The target is a PadR family transcription regulator from Halobacterium, and the sequence shown may be one domain of it.

Target sequence: MSGETQSYPELPVSPRAVLPAFQMLSAPQRDTFVAVLQLVDDGTPPSGMRVVSRVERLGQPSSQQTIYRALSELQEYGYLRQFDGEGRAQQYVPTRNGVAAFWSAREMEARAVLS

Starting design, a 66-residue minibinder: PSNEEVIQRLKDLKAQFSALPPSEAVNRALSLVDEAIEKFKENPSLKKAVLKIISDLKIRLHFLKN

The two are predicted to dock like this:
């Protein structure tokens, strides 16, 4: 009778999103994700413009528009999530599943090259 | 970098991963480091590929520590 929460039943522990394999990402998407990881590894907050600058160092030039589109797509796929940093800058954080997918792809490539 | 420097970097990574709590991710990284050492000693022409593997493993180590 009382109006309880229309909340969500306690969901079972199951994946909510299935990431595409890292190898299925486009080159700009892969470069953008690596740039975010490198910024995090450096201790540099991964703002969009810092990601743009870092992607330019990785090799293939991509326009700022292409990189921001890749950031959005990586969020949609579940590789990144975004939060408001202090002030006006958006920051991007790699997800645990995104890092795992990246590592799995790079390990597979590494073992193939070593074989 | 010299071949000896590359091997030392791999050994340093092995020590750092070994210091982490055991897990499947740590064990896979240790297995890859061991394979890279073995294969690089057999075929030093793999230096560029091994340096790329070292770079990736450093990033992996950072995320496993945090």
């Amino acid at each position: 009778m009382s109006g309880e929460t229309q909340s969500y039943p306690e969901l079972p522990v199951s994946p909510r999103a299935v990431l595409p394999a890292f190898q299925m990402l486009s080159a700009p998407q892969r470069d953008t994700f690596v740039a975010v990881l490198q910024l995090v590894d450096d201790g540099t907050p991964p703002s969009g413009m810092r990601v743009v600058s870092r992607v330019e160092r990785l090799g293939q030039p991509s326009s700022q528009q292409t990189i921001y589109r890749a950031l959005s797509e990586l969020q949609e796929y579940g590789y990144l999530r975004q939060f408001d940093g202090e002030g006006r800058a958006q920051q991007y954080v790699p997800t645990r599943n995104g890092v795992a997918a990246f590592w799995s792809a790079r390990e597979m490539e590494a073992r193939a090259v070593l074989s | 970098p010299s071949n000896e420097e590359v091997i030392q970097r791999l050994k340093d990574l092995k020590a750092q991963f070994s210091a982490l709590p055991p897990s499947e991710a740590v064990n896979r990284a240790l297995s890859l480091v061991d394979e890279a050492i073995e294969k690089f000693k057999e075929n030093p022409s793999l230096k560029k590929a091994v340096l790329k593997i070292i770079s990736d493993l450093k990033i992996r180590l950072h995320f496993l520590k945090n």

Nothing here has been tested in the lab: the structures are computed, and every effect on binding is a model's prediction.

The first mutant is Arg60Lys, in the binder's third helix. In the starting design, Arg60 lies against the target's Trp103, a large aromatic residue. The swap keeps the positive charge but changes the shape of the group that carries it. The mutant is a better predicted binder, so Lys60 is carried forward. Lys60 still rests on Trp103, just as the arginine did, and the contacts alone don't explain the gain.

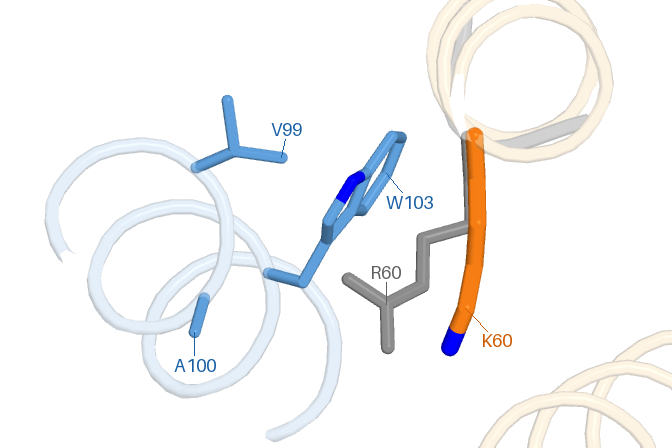
Arg60Lys beside the target's Val99, Ala100 and Trp103, with the old side chain in gray, the new one in orange and the target's residues in blue. Dashes in these pictures mark polar contacts in a single prediction; the text follows the consensus of the predictions, so the two can differ.

Next comes Lys41Glu, near the end of the binder's second helix. Lys41 has no steady contact with the target, so this swap reverses a charge away from the direct interface. It is predicted to be harmless, leaving binding about where it was, and the current lead stays unchanged. Glu41 finds no steady partner on the target either. Elsewhere, the binder's Leu32 picks up a contact with Trp103, but this brings no predicted benefit. The likely reason for the flat result is simply that residue 41 doesn't take part in the interface.

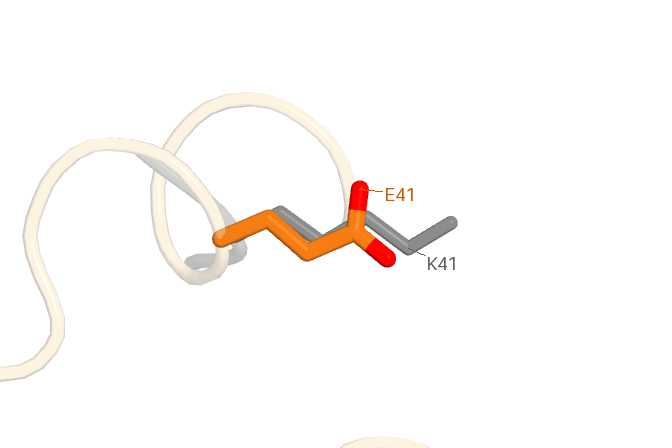
Lys41Glu, with no target residue close enough to be drawn.

Gln16Lys moves to the first helix. Gln16 is another residue without a steady target contact, and the swap gives a neutral polar side chain a positive charge. Predicted binding is essentially unchanged, and Gln16 stays in the lead. Lys16 doesn't reach the target in any lasting way, which probably accounts for the indifference.

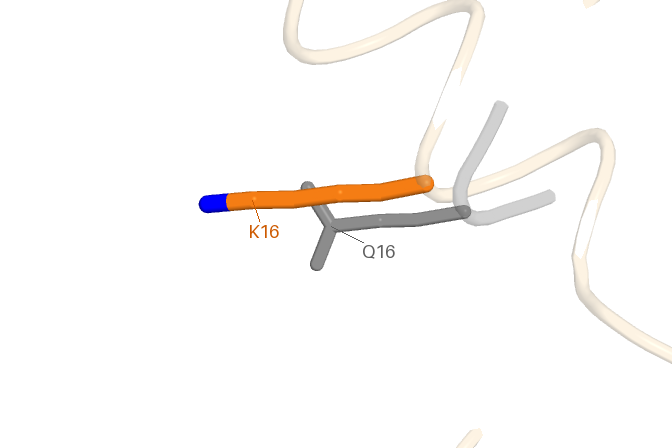
Gln16Lys, with no target residue close enough to be drawn.

The following mutant, Glu35Trp, changes a residue in the second helix that does touch the target. Glu35 forms a salt bridge with the target's Arg111 and also lies against Leu114. Tryptophan gives up the negative charge for a broad aromatic surface. This mutant is predicted to bind worse, and the lead keeps Glu35. Trp35 actually covers more of the target, touching Arg111, Leu114 and Ser115, and the binder's Leu46 now meets Leu114 as well. In exchange, the salt bridge disappears, along with the hydrogen bond from Arg28's backbone to Arg111 and the contact between Leu32 and Ala110. The bulk of tryptophan may disturb these neighbors, so that extra contact at one position doesn't pay for what is lost around it.

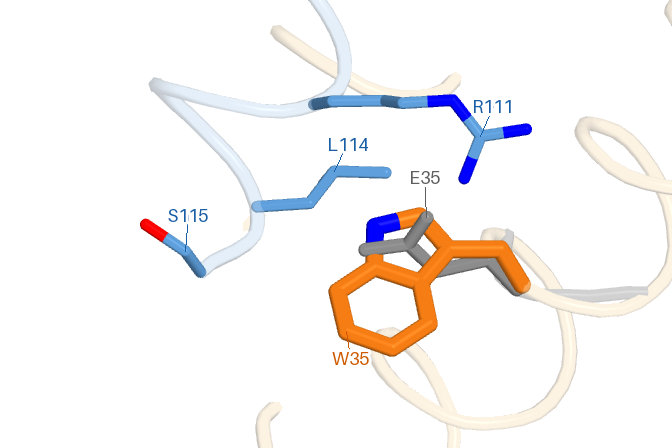
Glu35Trp beside the target's Arg111, Leu114 and Ser115.

Glu35Asp tests the same position far more gently. Aspartate keeps the negative charge on a side chain one carbon shorter, while the glutamate it replaces has the same two partners as before, Arg111 and Leu114. The swap makes no real difference to predicted binding, so Glu35 remains. Asp35 still touches Leu114 but no longer forms the salt bridge with Arg111, plausibly because it is shorter. Losing that bridge evidently carries little predicted cost by itself.

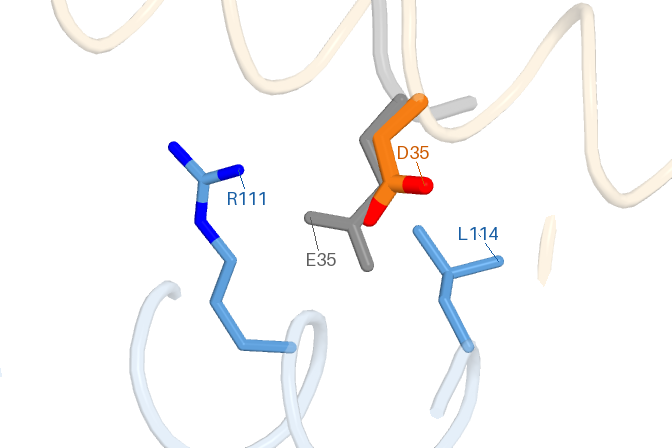
Glu35Asp beside the target's Arg111 and Leu114.

In Lys39Leu, one turn further along the second helix, a charged side chain gives way to a nonpolar one. Lys39 lies against the target's Leu114, so the swap would set leucine against leucine. It is predicted to weaken binding, and Lys39 stays. Leu39 does keep the contact with Leu114, but the binder's Glu35 loses its own contact with that residue. Matching one greasy side chain with another isn't enough here; the missing positive charge may be part of the reason.

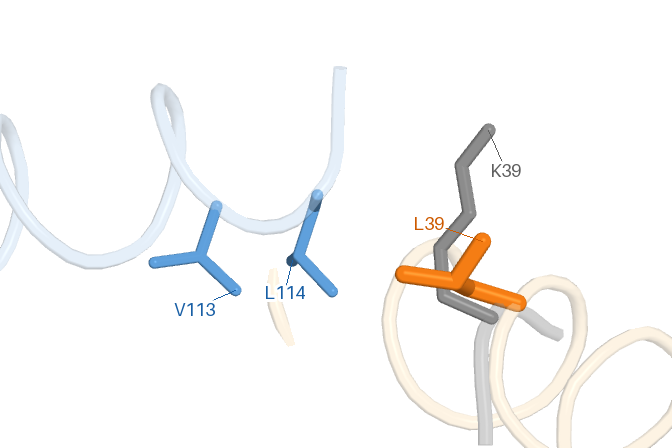
Lys39Leu beside the target's Val113 and Leu114.

Glu35Met returns to residue 35, this time with a flexible, uncharged side chain. The glutamate being replaced still pairs with Arg111 and touches Leu114. Predicted binding holds steady, with neither a gain nor a loss to speak of, and Glu35 is kept. Met35 rests on Leu114 and Ser115, without the salt bridge. Together with the aspartate result, this suggests that the position tolerates losing its bridge to Arg111, provided the replacement isn't as bulky as tryptophan.

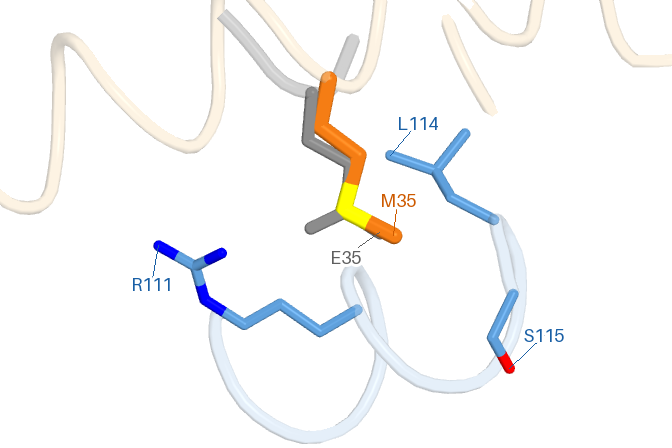
Glu35Met beside the target's Arg111, Leu114 and Ser115.

Lys39Arg goes back to the lysine that lies on Leu114 and exchanges it for the other long, positively charged side chain. The mutant is predicted to bind about as well as the current lead, which therefore keeps Lys39. Arg39 maintains the contact with Leu114 and adds a hydrogen bond from its side chain to that residue's backbone. The new bond brings no predicted gain. Still, arginine is tolerated where leucine is not, which fits the idea that a positive charge is useful at this position.

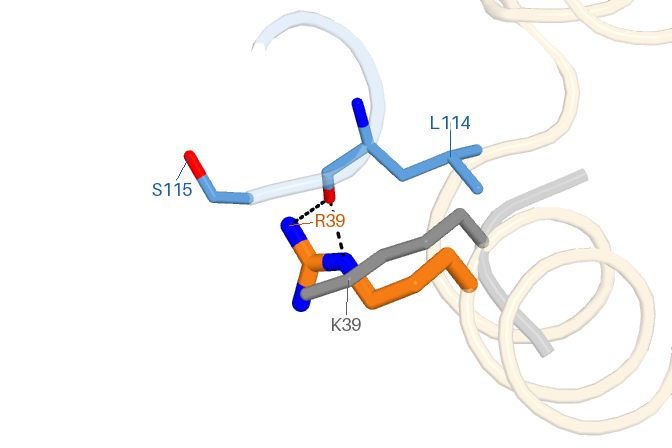
Lys39Arg beside the target's Leu114 and Ser115.

Leu32Glu targets the middle of the second helix. Leu32 is a nonpolar residue lying against the target's Ala110 and Arg111, and the swap puts a negative charge in its place. The mutant is a far poorer predicted binder, and Leu32 stays. The model can't settle on a dependable placement for this version, so there are no trustworthy new contacts to read. A likely reason is that a charged group is costly where leucine had been resting on nonpolar Ala110, even with the positively charged Arg111 close by.

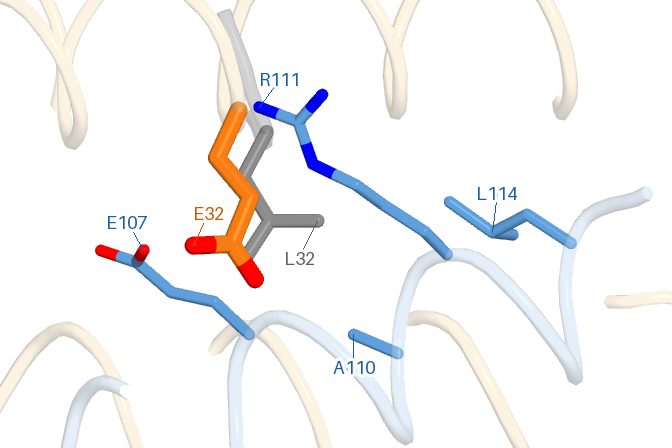
Leu32Glu beside the target's Glu107, Ala110, Arg111 and Leu114.

Leu32Trp keeps the same position nonpolar but makes it much larger. The leucine it replaces has the same contacts as before, with Ala110 and Arg111. Here too the prediction is severe: the swap is expected to be strongly harmful, and Leu32 is retained. Once more the model gives no reliable docked arrangement, so the new side chain's contacts remain unknown. Size is the natural suspect, since tryptophan is much bulkier than leucine and there may be no room for it.

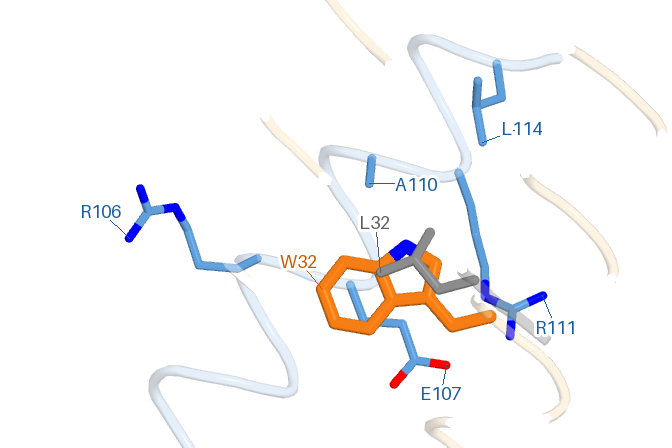
Leu32Trp beside the target's Arg106, Glu107, Ala110, Arg111 and Leu114.

Ile59Pro turns to the third helix. Ile59 touches the target's Leu37, Asp41 and Trp103, and proline would replace it in the middle of the helix. The mutant is predicted to weaken binding, so Ile59 stays. Pro59 keeps only the contact with Trp103, losing Leu37 and Asp41. Proline fits poorly inside helices, because its ring restricts the backbone and it lacks the backbone hydrogen that a helix normally uses. Local disruption is therefore a reasonable explanation, alongside the smaller contact surface.

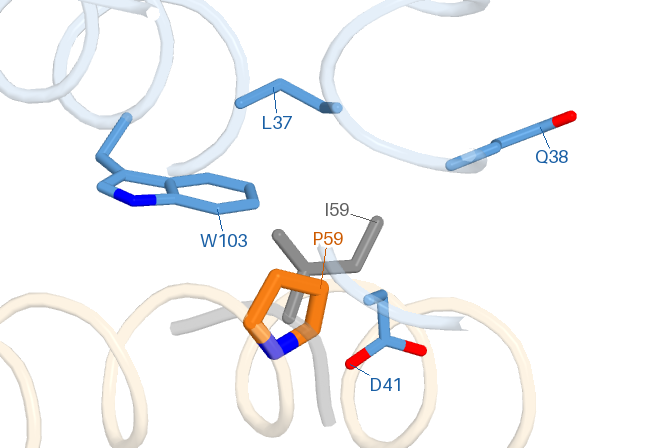
Ile59Pro beside the target's Leu37, Gln38, Asp41 and Trp103.

Lys60Gln revisits the residue changed at the outset. Lys60 lies against Trp103, and glutamine would leave a polar side chain there but remove its charge. This swap is predicted to strengthen binding, and Gln60 joins the lead. Gln60 keeps the contact with Trp103. Around it, the binder's Leu32 gains a contact with the same tryptophan, while Asp56 loses one. A neutral polar group may suit this aromatic neighbor better than a charged one, though the earlier gain from arginine to lysine shows that charge can't be the whole story.

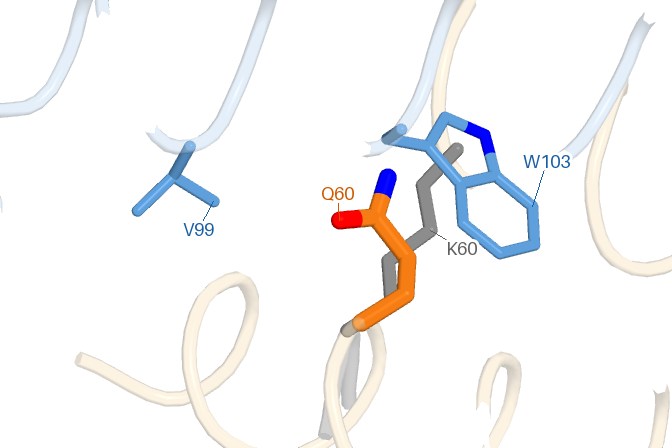
Lys60Gln beside the target's Val99 and Trp103.

Asp56Trp changes another residue of the third helix. Asp56 forms a salt bridge with the target's Arg106 and lies against it. The swap trades a small negative side chain for a large aromatic one. It is predicted to be badly harmful, and Asp56 stays in the lead. Trp56 touches more of the target, namely Trp103, Arg106, Glu109 and Ala110. Yet the salt bridge with Arg106 is gone, and so is the one between the binder's Lys52 and Glu109. The extra contact apparently doesn't make up for losing a well-matched charge and fitting in so much bulk.

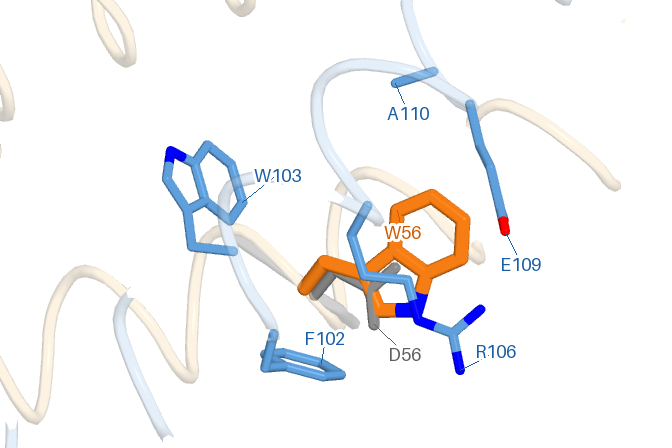
Asp56Trp beside the target's Phe102, Trp103, Arg106, Glu109 and Ala110.

Asp56Glu is the conservative version, with the same charge on a side chain one carbon longer. The aspartate again starts out paired with Arg106. Even this small change makes a poorer predicted binder, and Asp56 is kept. Glu56 preserves both the packing and the salt bridge with Arg106, but Lys52 loses its salt bridge with Glu109. Negative charge alone is evidently not enough; the added length may unsettle the charged neighbors, which would also fit the heavier penalty for tryptophan.

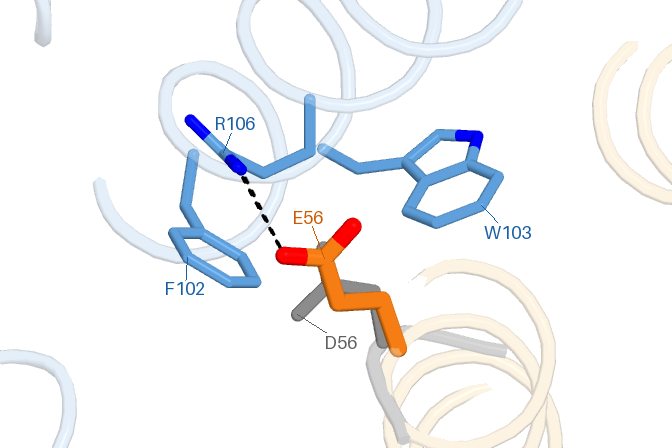
Asp56Glu beside the target's Phe102, Trp103 and Arg106.

Ala29Ile enlarges a small residue in the second helix. Ala29 has no steady contact with the target, and isoleucine adds a branched, nonpolar side chain. The mutant is predicted to bind better, and Ile29 is carried forward. Ile29 now lies against Trp103. The gain comes despite the loss of Arg28's packing on Glu107 and of Ser31's hydrogen bond to Arg111. New nonpolar contact with the tryptophan is the likeliest source of the improvement.

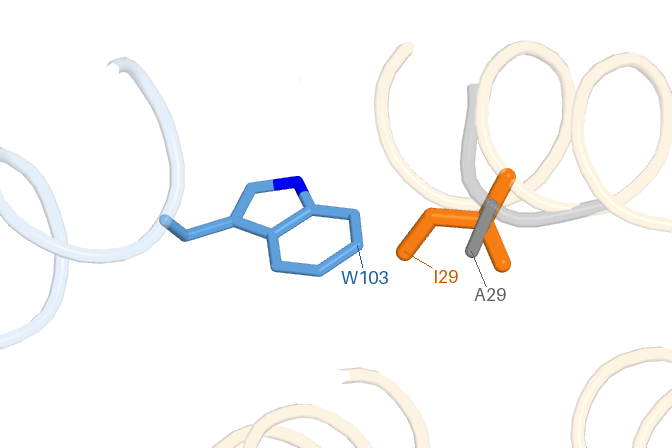
Ala29Ile beside the target's Trp103.

Ala49Glu tries a larger side chain on the third helix, this time a charged one. Ala49 makes only marginal contact with the target's Val113. The result is neutral: predicted binding neither rises nor falls noticeably, and Ala49 stays. Glu49 lies more fully against Val113, but a charged side chain gains little from a nonpolar partner, which may be why the added contact doesn't help.

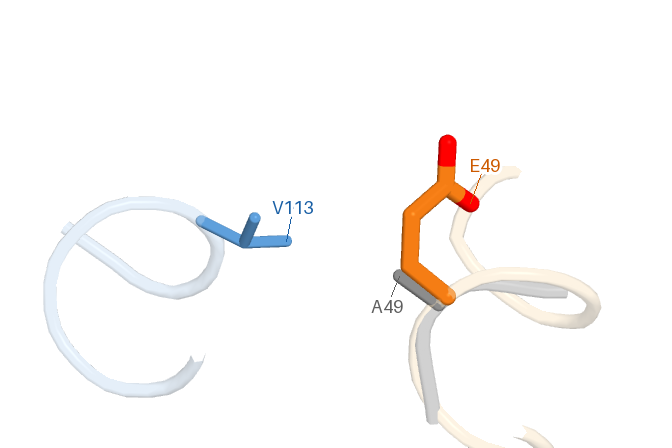
Ala49Glu beside the target's Val113.

Phe63Leu, near the end of the third helix, replaces an aromatic side chain with a smaller nonpolar one. Phe63 touches four target residues: Leu37, Val40, Pro94 and Val99. The swap is predicted to weaken binding, and Phe63 remains. Leu63 holds on to Val99 alone. Nearby, Ile59 gains a contact with Asp41 and the side chain of His62 forms a hydrogen bond to Val40's backbone, while both Asp56 and Ile59 lose contact with Phe102. Leucine is probably too small to fill the space that phenylalanine occupies.

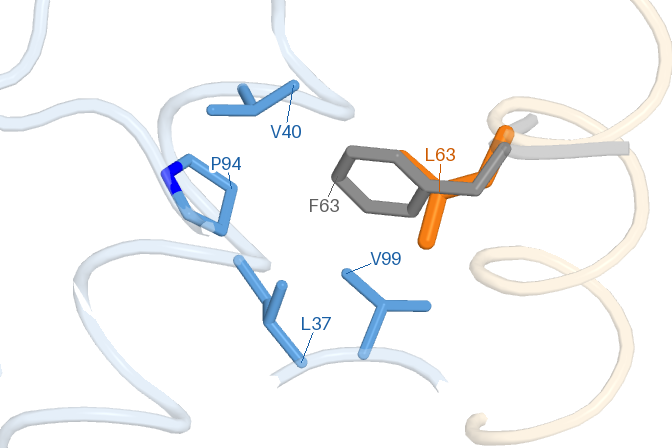
Phe63Leu beside the target's Leu37, Val40, Pro94 and Val99.

The best design overall is therefore the one carrying Ala29Ile/Arg60Gln, with residue 60 having passed through lysine on the way. It is predicted to bind far better than the starting design, and the model is confident in its interface.

Final design: PSNEEVIQRLKDLKAQFSALPPSEAVNRILSLVDEAIEKFKENPSLKKAVLKIISDLKIQLHFLKN

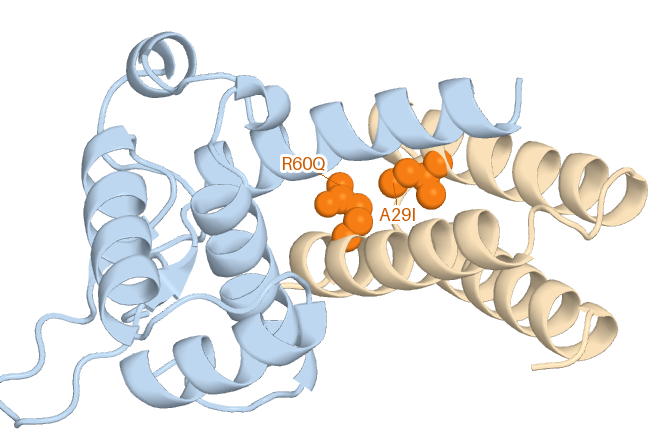
The whole final complex, with the target in pale blue, the binder in pale orange and the side chains that differ from the start as orange spheres.

What the predictions favor is a binder that meets the target's Trp103 with well-chosen neighbors. In the final design, Ile29, Leu32, Leu57 and Gln60 all touch it. Position 29 gains from a nonpolar side chain in place of alanine, and position 60 does best with neutral, polar glutamine among the three residues seen there. Position 32 calls for a nonpolar side chain of moderate size: leucine works, while both a charge and the bulk of tryptophan are predicted to be very costly.

Around this center, charge and size matter together. Asp56 pairs with Arg106, and neither a longer acid nor a large aromatic replaces it well. At position 39, beside Leu114, lysine and arginine are equally acceptable but leucine is not. Position 35 is more forgiving: glutamate, aspartate and methionine are predicted to perform alike, so its salt bridge with Arg111 looks optional, but tryptophan should be avoided.

At the other end of the site, Phe63 fills a nonpolar patch formed by Leu37, Val40, Pro94 and Val99, and shrinking it to leucine is predicted to hurt. Ile59 should not become proline, a residue that suits the middle of a helix badly. Arg28, Lys52, Ile53 and His62 also touch the target in the final model, but they were never changed, so their importance remains open.

The broader lesson is that more contact doesn't guarantee better predicted binding. Tryptophan at 35 or 56 touches more of the target and still does worse, while swaps at 16 and 41, away from the interface, change little. The predictions favor moderate nonpolar side chains near Trp103, fitting charges near Arg106 and Leu114, and caution with bulk wherever the existing fit is already close.